Biochemist: A helix-borne tryptophan stands out at this site on phosphoglycerate mutase from Alphaproteobacteria, the target of a 79-residue minibinder.

The target sequence: MRRVLFLRHGSHDRLGRILCGRMPGVSLSEAGRAEAHAVAGALARRFAGELAGETVRLLSSPQPRTRETAAPLAEALGVGAELAEELDEIAFGDWTGKAFSELDGDPAWTAWNTQRGAARPPGGESMAAVQARVAGLLGRLAAEEGPPVILVSHGDPIRAALLGVLGLPLDAYDRIVVAPASCSELELWPGGGRVVSINERLAG

The starting binder: SELEEFLKNFEKEHKPYEPYAKKEKKLIEKLRKSKDSKEIRDLLYQLYALAPGSPGASEEEFKKILKKFSGKEVSLGPG

Backbone model:
Amino acid sequence: MRRVLFLRHGSHDRLGRILCGRMPGVSLSEAGRAEAHAVAGALARRFAGELAGETVRLLSSPQPRTRETAAPLAEALGVGAELAEELDEIAFGDWTGKAFSELDGDPAWTAWNTQRGAARPPGGESMAAVQARVAGLLGRLAAEEGPPVILVSHGDPIRAALLGVLGLPLDAYDRIVVAPASCSELELWPGGGRVVSINERLAG
Amino acid sequence: SELEEFLKNFEKEHKPYEPYAKKEKKLIEKLRKSKDSKEIRDLLYQLYALAPGSPGASEEEFKKILKKFSGKEVSLGPG
């Protein structure tokens, strides 16, 4: 059994303003940095003494906001953060950088939000493709013995992973809350897993 | 107004997540002062993103108020 914790990056100043996806240069806000430090402290305390000579592994999406969330945690746990492309945010394609209000009335945007399993952003990634790359990483972690793994990622990859473990369709994506800087815990084994917790908020 | 009634209900029912409380207060103040439908919609999207799963500000309530200021069918992603 492999213990895996998903951490969504802290808040940033574009949250709720535009669809960021893989837009470069999206860094944490002042509040997001505070969240990252609070989470780092809480997780360091949680893992104190539990590892018995083993270290936690820390993987991060390549985006600045996820790496900045991982940095105080890496310091507090005494480990390096490894980059994992599988944890990257969904590619929004043509929607990248659009304000949410610019999509009001757009039939493709409506289809994306109501038929998440079948729809895809024009020129972007489907949620199924996101789920597949995250499931590949989780499958490799489940096949190996080792310490707990913290995965710093984004809302859609985390929802996709949770839905996969729960056996729910992608259209159920909106039934799971994954707040910024929240932690969701999984226990994984070859061919399966269970959700231990969803959306644990450690900074407030 | 419908916006004022929405904001009063949000403030009554929403339990602030402390790291966001200051920003939420600023967004609500801007919402009360704005008369521009596009600005109001942009501010409402920002408020929605800070309050995922709030009992006082459900997805349905946000869709309803956003539709008021867009005149179009509104679809929300996860907060």
């Amino acid at each position: 059994m492999r213990r895996v914790l998903f951490l969504r990056h802290g808040s940033h100043d574009r949250l709720g303003r535009i669809l960021c996806g893989r837009m470069p240069g999206v860094s944490l806000s002042e509040a997001g940095r505070a969240e990252a430090h609070a989470v780092a402290g809480a997780l360091a305390r949680r893992f104190a003494g539990e590892l018995a000579g083993e270290t936690v592994r820390l993987l991060s999406s390549p985006q600045p906001r996820t790496r900045e969330t991982a940095a105080p945690l890496a310091e507090a746990l005494g480990v390096g953060a490894e980059l994992a492309e599988e944890l990257d945010e969904i590619a929004f394609g043509d929607w990248t950088g659009k304000a949410f209000s610019e999509l009001d009335g757009d039939p493709a945007w409506t289809a994306w939000n109501t038929q998440r399993g079948a729809a895809r952003p024009p020129g972007g990634e489907s949620m199924a493709a996101v789920q597949a790359r995250v499931a590949g990483l989780l499958g490799r972690l489940a096949a190996e013995e080792g310490p707990p793994v913290i995965l710093v990622s984004h809302g859609d990859p985390i929802r996709a992973a949770l839905l996969g473990v729960l056996g729910l369709p992608l259209d159920a994506y909106d039934r799971i809350v994954v707040a910024p800087a929240s932690c969701s815990e999984l226990e994984l084994w070859p061919g399966g897993g269970r959700v231990v917790s969803i959306n644990e908020r450690l900074a407030g | 107004s419908e916006l004022e009634e929405f904001l009063k209900n949000f403030e009554k029912e929403h339990k602030p997540y402390e790291p966001y409380a200051k920003k939420e207060k600023k967004l609500i103040e801007k919402l009360r002062k704005s008369k521009d439908s596009k600005e109001i919609r942009d501010l409402l999207y920002q408020l929605y993103a800070l309050a995922p799963g709030s009992p006082g500000a459900s997805e349905e309530e946000f869709k309803k108020i956003l539709k008021k200021f867009s005149g179009k069918e509104v679809s929300l992603g996860p907060g």

Structural biologist: All structures and binding effects here are computed rather than measured, and may be mistaken. Each mutant is compared with the parent sequence, the best design up to that point.

Biochemist: In the binder, helical Leu50 grazes target Leu15, and loop residue Lys72 rests on target Asp104 and Gly105. What do L50V and K72Y do together?

Structural biologist: They give a large predicted loss, with no reliable placement of the binder. Removing a positive charge beside an aspartate may contribute, but the edits cannot be separated.

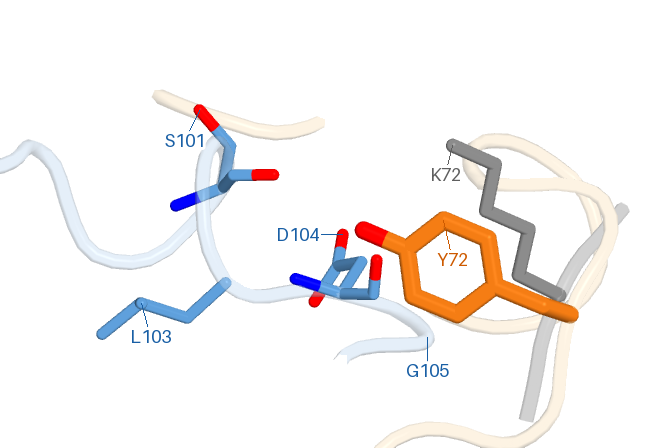
K72Y overlaid on the parent's pose near target Asp104 and Gly105, with the old side chain gray, the new orange and target residues blue. The close-ups each come from a single predicted structure, whose polar contacts are dashed; a bond that most other predictions lack is treated as absent in the text.

Biochemist: The binder's terminal Gly79 brushes target Arg8 and Arg159. How about G79Q?

Structural biologist: That is predicted to be beneficial, and it joins the parent sequence. Gln79 lies against target Phe100, and its backbone hydrogen-bonds to target Arg8. The side chain probably fills space that glycine leaves empty.

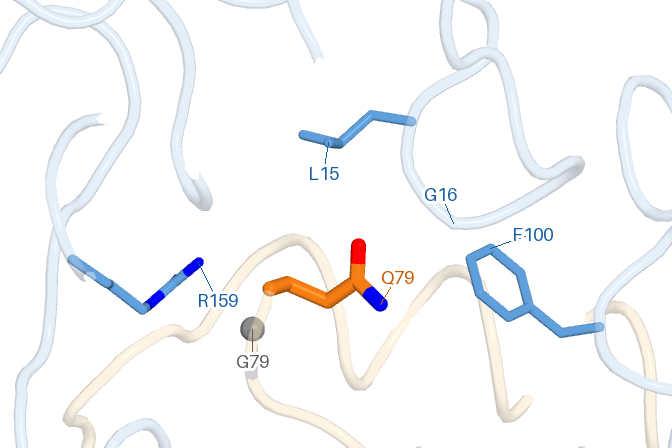
G79Q with target Leu15, Phe100 and Arg159.

Biochemist: Binder Gln46, in helix 3, leans on target Arg17, while loop residue Gly77 skims target Asn113 and Tyr173. What of Q46R with G77E?

Structural biologist: The pair ranks worse. Glu77 reaches target Phe100 and Trp109 but sits near target Asp156, and Arg46 lies against target Arg17. Either meeting of like charges could be responsible.

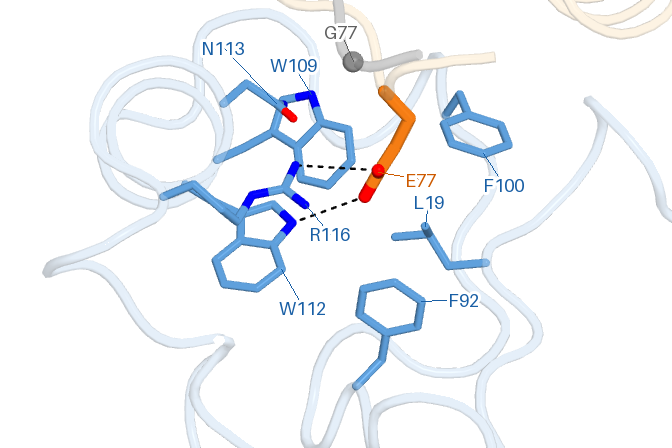
G77E among target Phe100, Trp109, Trp112 and Asn113.

Biochemist: Tyr17, in a binder loop, lies against target Arg201 and Gly204. What happens with Y17N?

Structural biologist: It is expected to reduce affinity sharply. Asn17 hardly reaches Arg201, and binder Tyr20 and Pro52 lose their packing on target Glu35 and Ala179, respectively. The large ring seems to seat this whole region.

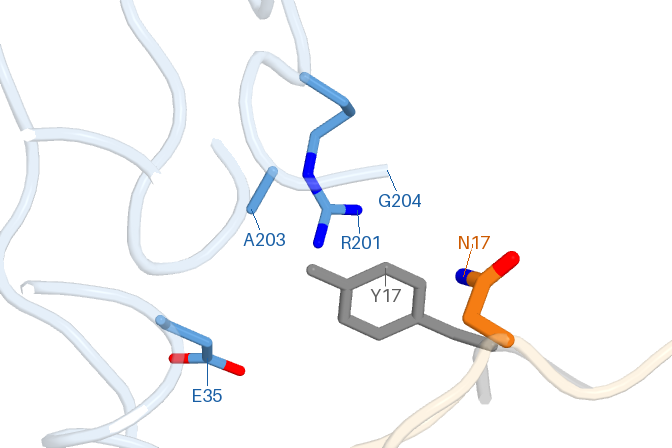
Y17N near target Glu35, Arg201 and Gly204.

Biochemist: In the binder's tail, Pro78 sits on target Arg159, Tyr173 and Asp174. And P78F?

Structural biologist: A predicted loss. Phe78 keeps Arg159 and Asp174 but gives up Tyr173, although binder Gln79 picks up target Leu15. Proline's compact ring and restricted backbone may suit this surface better.

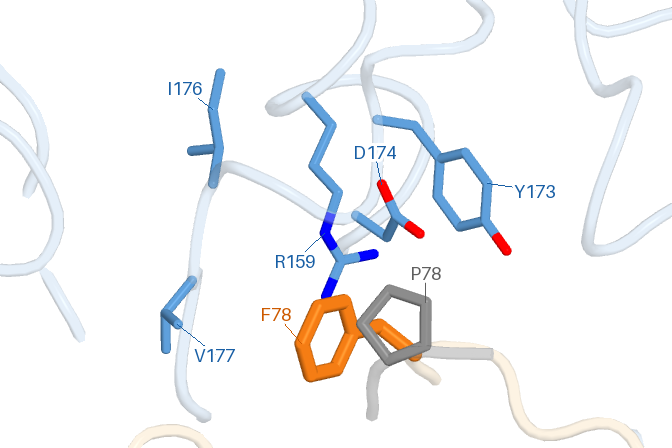
P78F beside target Arg159, Tyr173 and Asp174.

Biochemist: Binder Lys23, in helix 2, just reaches target Asp13. Tyr45, in helix 3, contacts target Phe100, Ser101 and Asp104, hydrogen-bonding to the aspartate. How do K23R and Y45F fare?

Structural biologist: They rank far worse, leaving no dependable model of the complex. Phenylalanine lacks the hydroxyl for that hydrogen bond, a plausible cause, though K23R may share the blame.

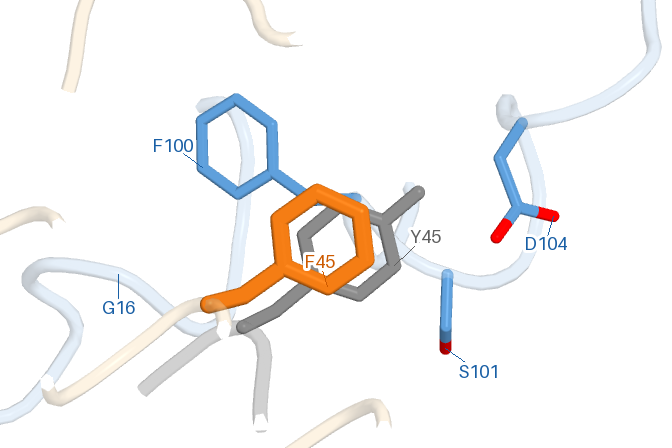
Y45F with target Phe100, Ser101 and Asp104.

Biochemist: What about Q46R alone, where the binder's glutamine rests on target Arg17?

Structural biologist: It is predicted to be deleterious. Arg46 keeps the contact, and binder Pro19 gains one with target Gly204, but repulsion between the arginines probably carries a cost.

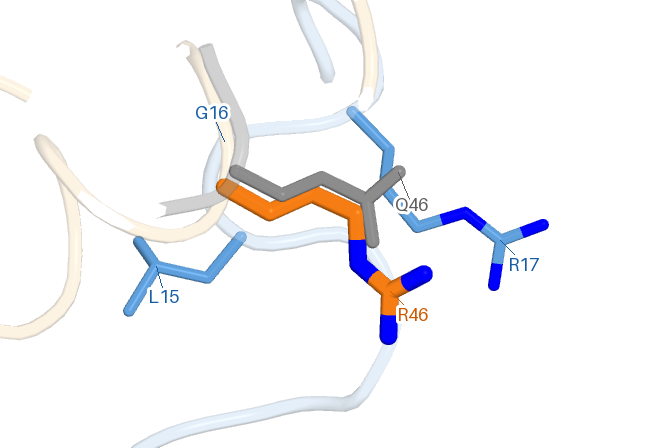
Q46R beside target Leu15, Gly16 and Arg17.

Biochemist: Binder loop residue Tyr20 touches target Ser11 and hydrogen-bonds to target Glu35. Suppose Y20R accompanies that same Q46R?

Structural biologist: This mutant ranks better, and both edits enter the parent sequence. Arg20 forms a salt bridge with Glu35 and a hydrogen bond to the backbone of target Pro180. The backbones of binder Lys15 and Pro16 also bond to target Arg201, while helix 3 loses some contacts with target Ser101 and Asp104. Since Q46R alone ranks worse and its like-charge pairing persists, the gain likely comes from Y20R.

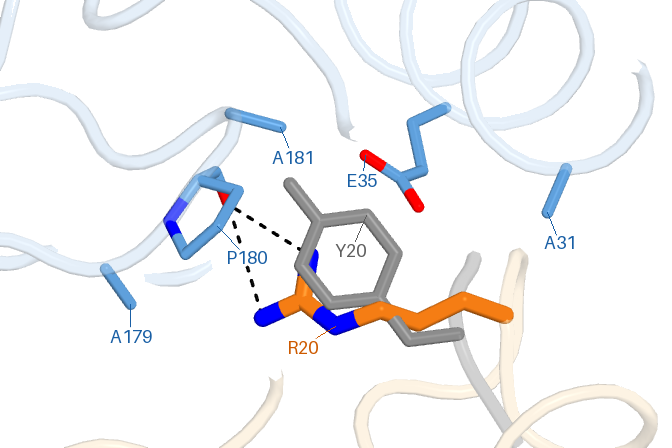
Y20R near target Glu35 and Pro180, with the earlier binder overlaid on the new pose.

Biochemist: Binder Tyr17 now contacts target Glu35 and Arg201 and bonds to the backbone of target Leu202. Val74, in the tail, grazes target Asp104. What follows from Y17E with V74A?

Structural biologist: A large predicted loss, and no convincing bound arrangement. Trading the ring for a negative charge near Glu35 could explain it, but V74A is not ruled out.

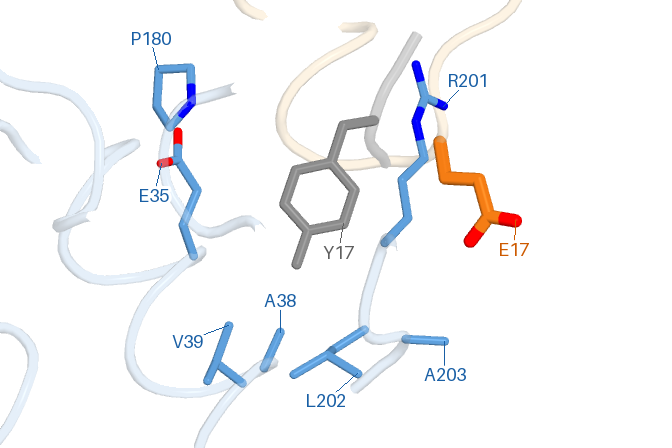
Y17E overlaid on the parent's pose near target Glu35, Arg201 and Leu202.

Biochemist: Binder Gln79 now nestles against target Leu19, Phe100 and Trp109, hydrogen-bonding to target Trp112 and Asn113 and, through its backbone, Arg159. What does Q79Y do?

Structural biologist: It is expected to reduce affinity. Of those partners, Tyr79 retains only Phe100. Glutamine's slim, flexible side chain, whose amide both donates and accepts hydrogen bonds, apparently fits better than a bulky ring.

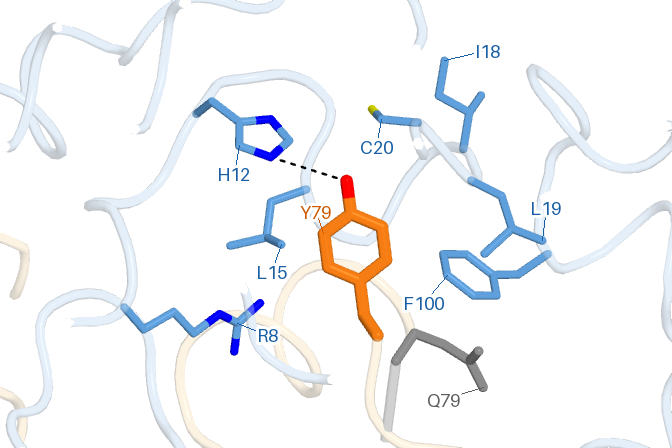
Q79Y among target Arg8, Leu19 and Phe100.

Biochemist: In the binder's loops, Pro19 rests on target Glu35 and Ala38, and Leu76 brushes target Asn113. How about P19E plus L76A?

Structural biologist: Together they are predicted to be strongly deleterious, and the binder's position becomes uncertain. A glutamate facing Glu35 might be repelled, and losing proline might loosen the loop, though neither edit is isolated.

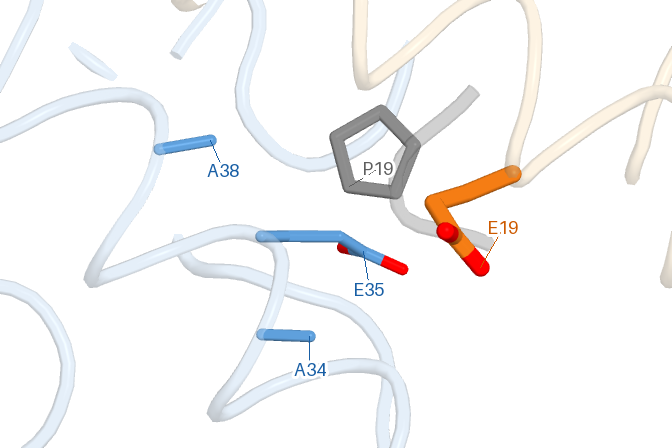
P19E overlaid on the parent's pose beside target Ala34, Glu35 and Ala38.

Biochemist: Binder Glu59, in helix 4, lies near target Asp174. Ser75, in the tail, touches target Thr110 and hydrogen-bonds to target Asn113 and, through its backbone, Trp109. What of E59D with S75A?

Structural biologist: A predicted gain, so both are carried forward. Asp59 has no persistent target contact, while Ala75 keeps the Trp109 bond and Thr110 packing without the Asn113 bond. The shorter acid may ease repulsion from Asp174, but either edit could supply the benefit.

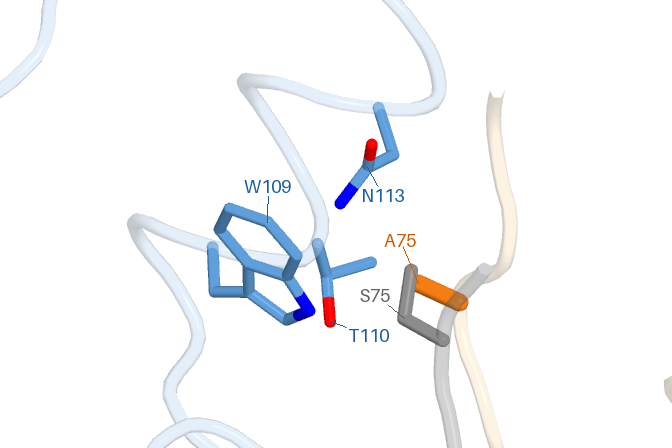
S75A with target Trp109, Thr110 and Asn113.

Biochemist: Glu73, in the binder's tail, only skims target Gly105. And E73D?

Structural biologist: It is predicted to be neutral, and the parent sequence stays. Asp73 makes no lasting contact, so shortening this peripheral acid probably matters little.

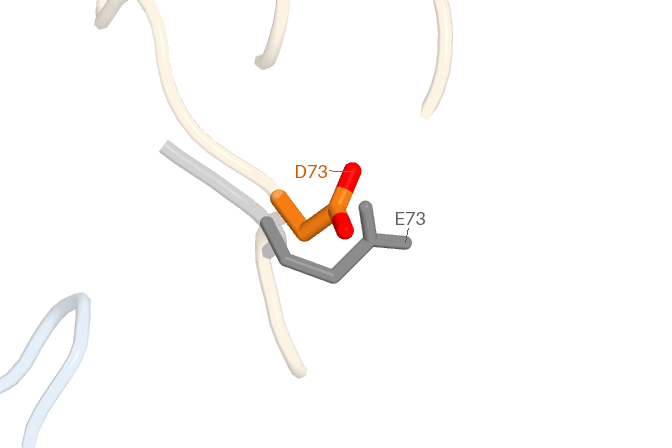
E73D, with no target residue close enough to draw.

Biochemist: Binder Val74 still grazes target Asp104, and Ala75 holds target Trp109 and Thr110. What happens with V74L and A75V?

Structural biologist: The mutant ranks far worse. Leu74 settles against Asp104, but Val75 exchanges alanine's contacts for target Asn113, and binder Gln79 loses target Leu19, Trp109 and Trp112. Added bulk at either position may displace the tail.

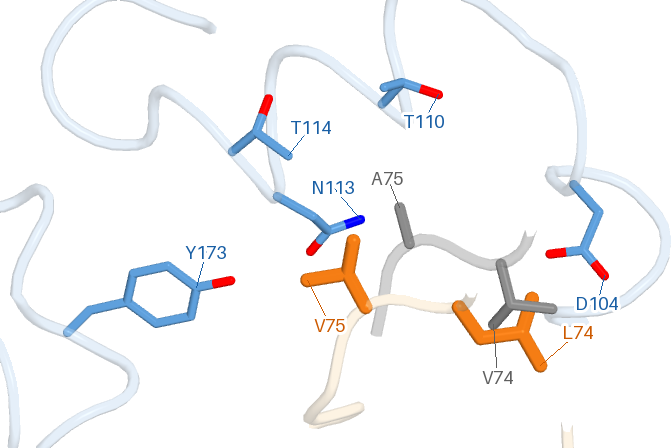
V74L and A75V near target Asp104, Thr110 and Asn113.

Biochemist: Binder Tyr17 contacts target Glu35, Arg201, Leu202 and Gly204, while Tyr45 engages target Phe100 and Asp104. How does Y17N with Y45P fare?

Structural biologist: Affinity is expected to fall steeply, and no trustworthy complex emerges. Y17N is already a large predicted loss in an earlier parent, and proline may additionally disrupt helix 3.

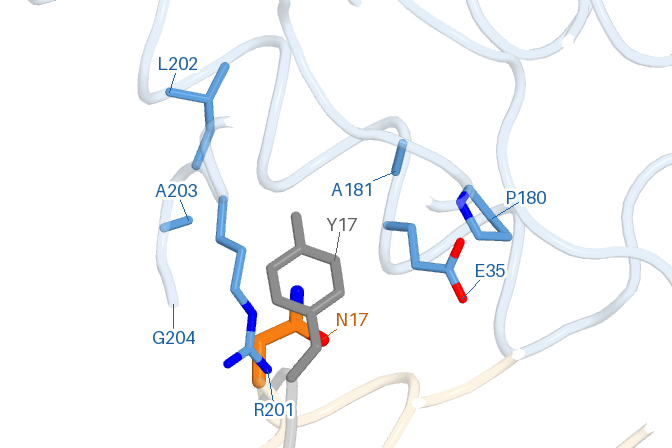
Y17N overlaid on the parent's pose near target Glu35, Arg201, Leu202 and Gly204.

Biochemist: Binder loop residue Glu18 has no stable partner, whereas Arg20 links target Glu35 and Pro180. What about E18D with R20S?

Structural biologist: They are predicted to be strongly deleterious. Asp18 merely brushes target Gly204, Ser20 scarcely reaches Glu35, and binder Pro16 loses its bond to target Arg201. The missing salt bridge is the likeliest cause, although E18D may contribute.

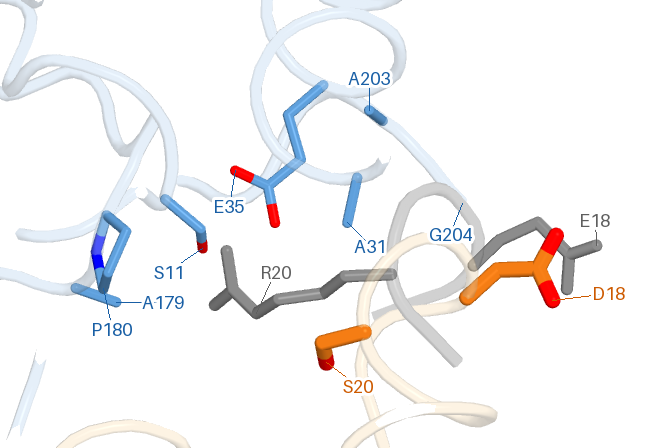
E18D and R20S near target Glu35, Pro180 and Gly204.

Biochemist: Which design ranks best overall?

Structural biologist: The one carrying Y20R, Q46R, E59D, S75A and G79Q. It ranks far better than the start, with a confidently modelled interface.

Its sequence: SELEEFLKNFEKEHKPYEPRAKKEKKLIEKLRKSKDSKEIRDLLYRLYALAPGSPGASDEEFKKILKKFSGKEVALGPQ

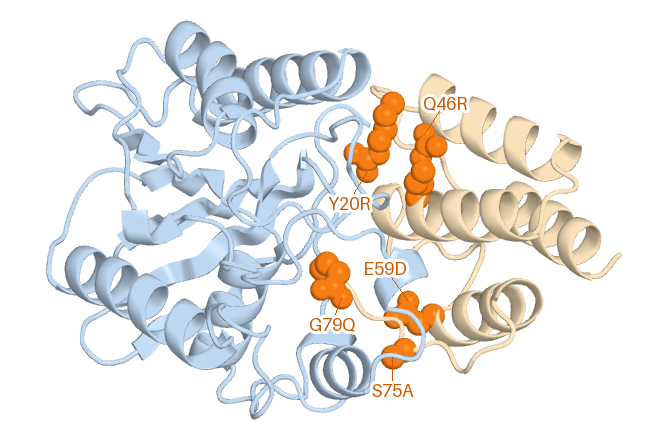
The final complex, with the target pale blue, the binder pale orange and side chains that differ from the start as orange spheres.

Biochemist: So what does this target want from a binder?

Structural biologist: The predictions favor three anchors. In the binder's early loop, they favor tyrosine at 17 against target Arg201 and Leu202, and arginine at 20 to pair with target Glu35. In helix 3, tyrosine at 45 offers a ring to target Phe100 and a hydroxyl to Asp104, though its edits never come alone. In the tail, they favor a small residue at 75 whose backbone bonds to target Trp109, proline at 78 against target Tyr173, and glutamine at 79 reaching target Trp112 and Asn113.

They disfavor shrinking the side chains at 17 and 20, placing aromatic rings at 78 or 79, and enlarging 74 and 75 together. Acids facing target Glu35, Asp156 or Asp174 also look unfavorable, judging from paired edits. So does a positive charge beside target Arg17, even though binder Arg46 persists alongside Y20R.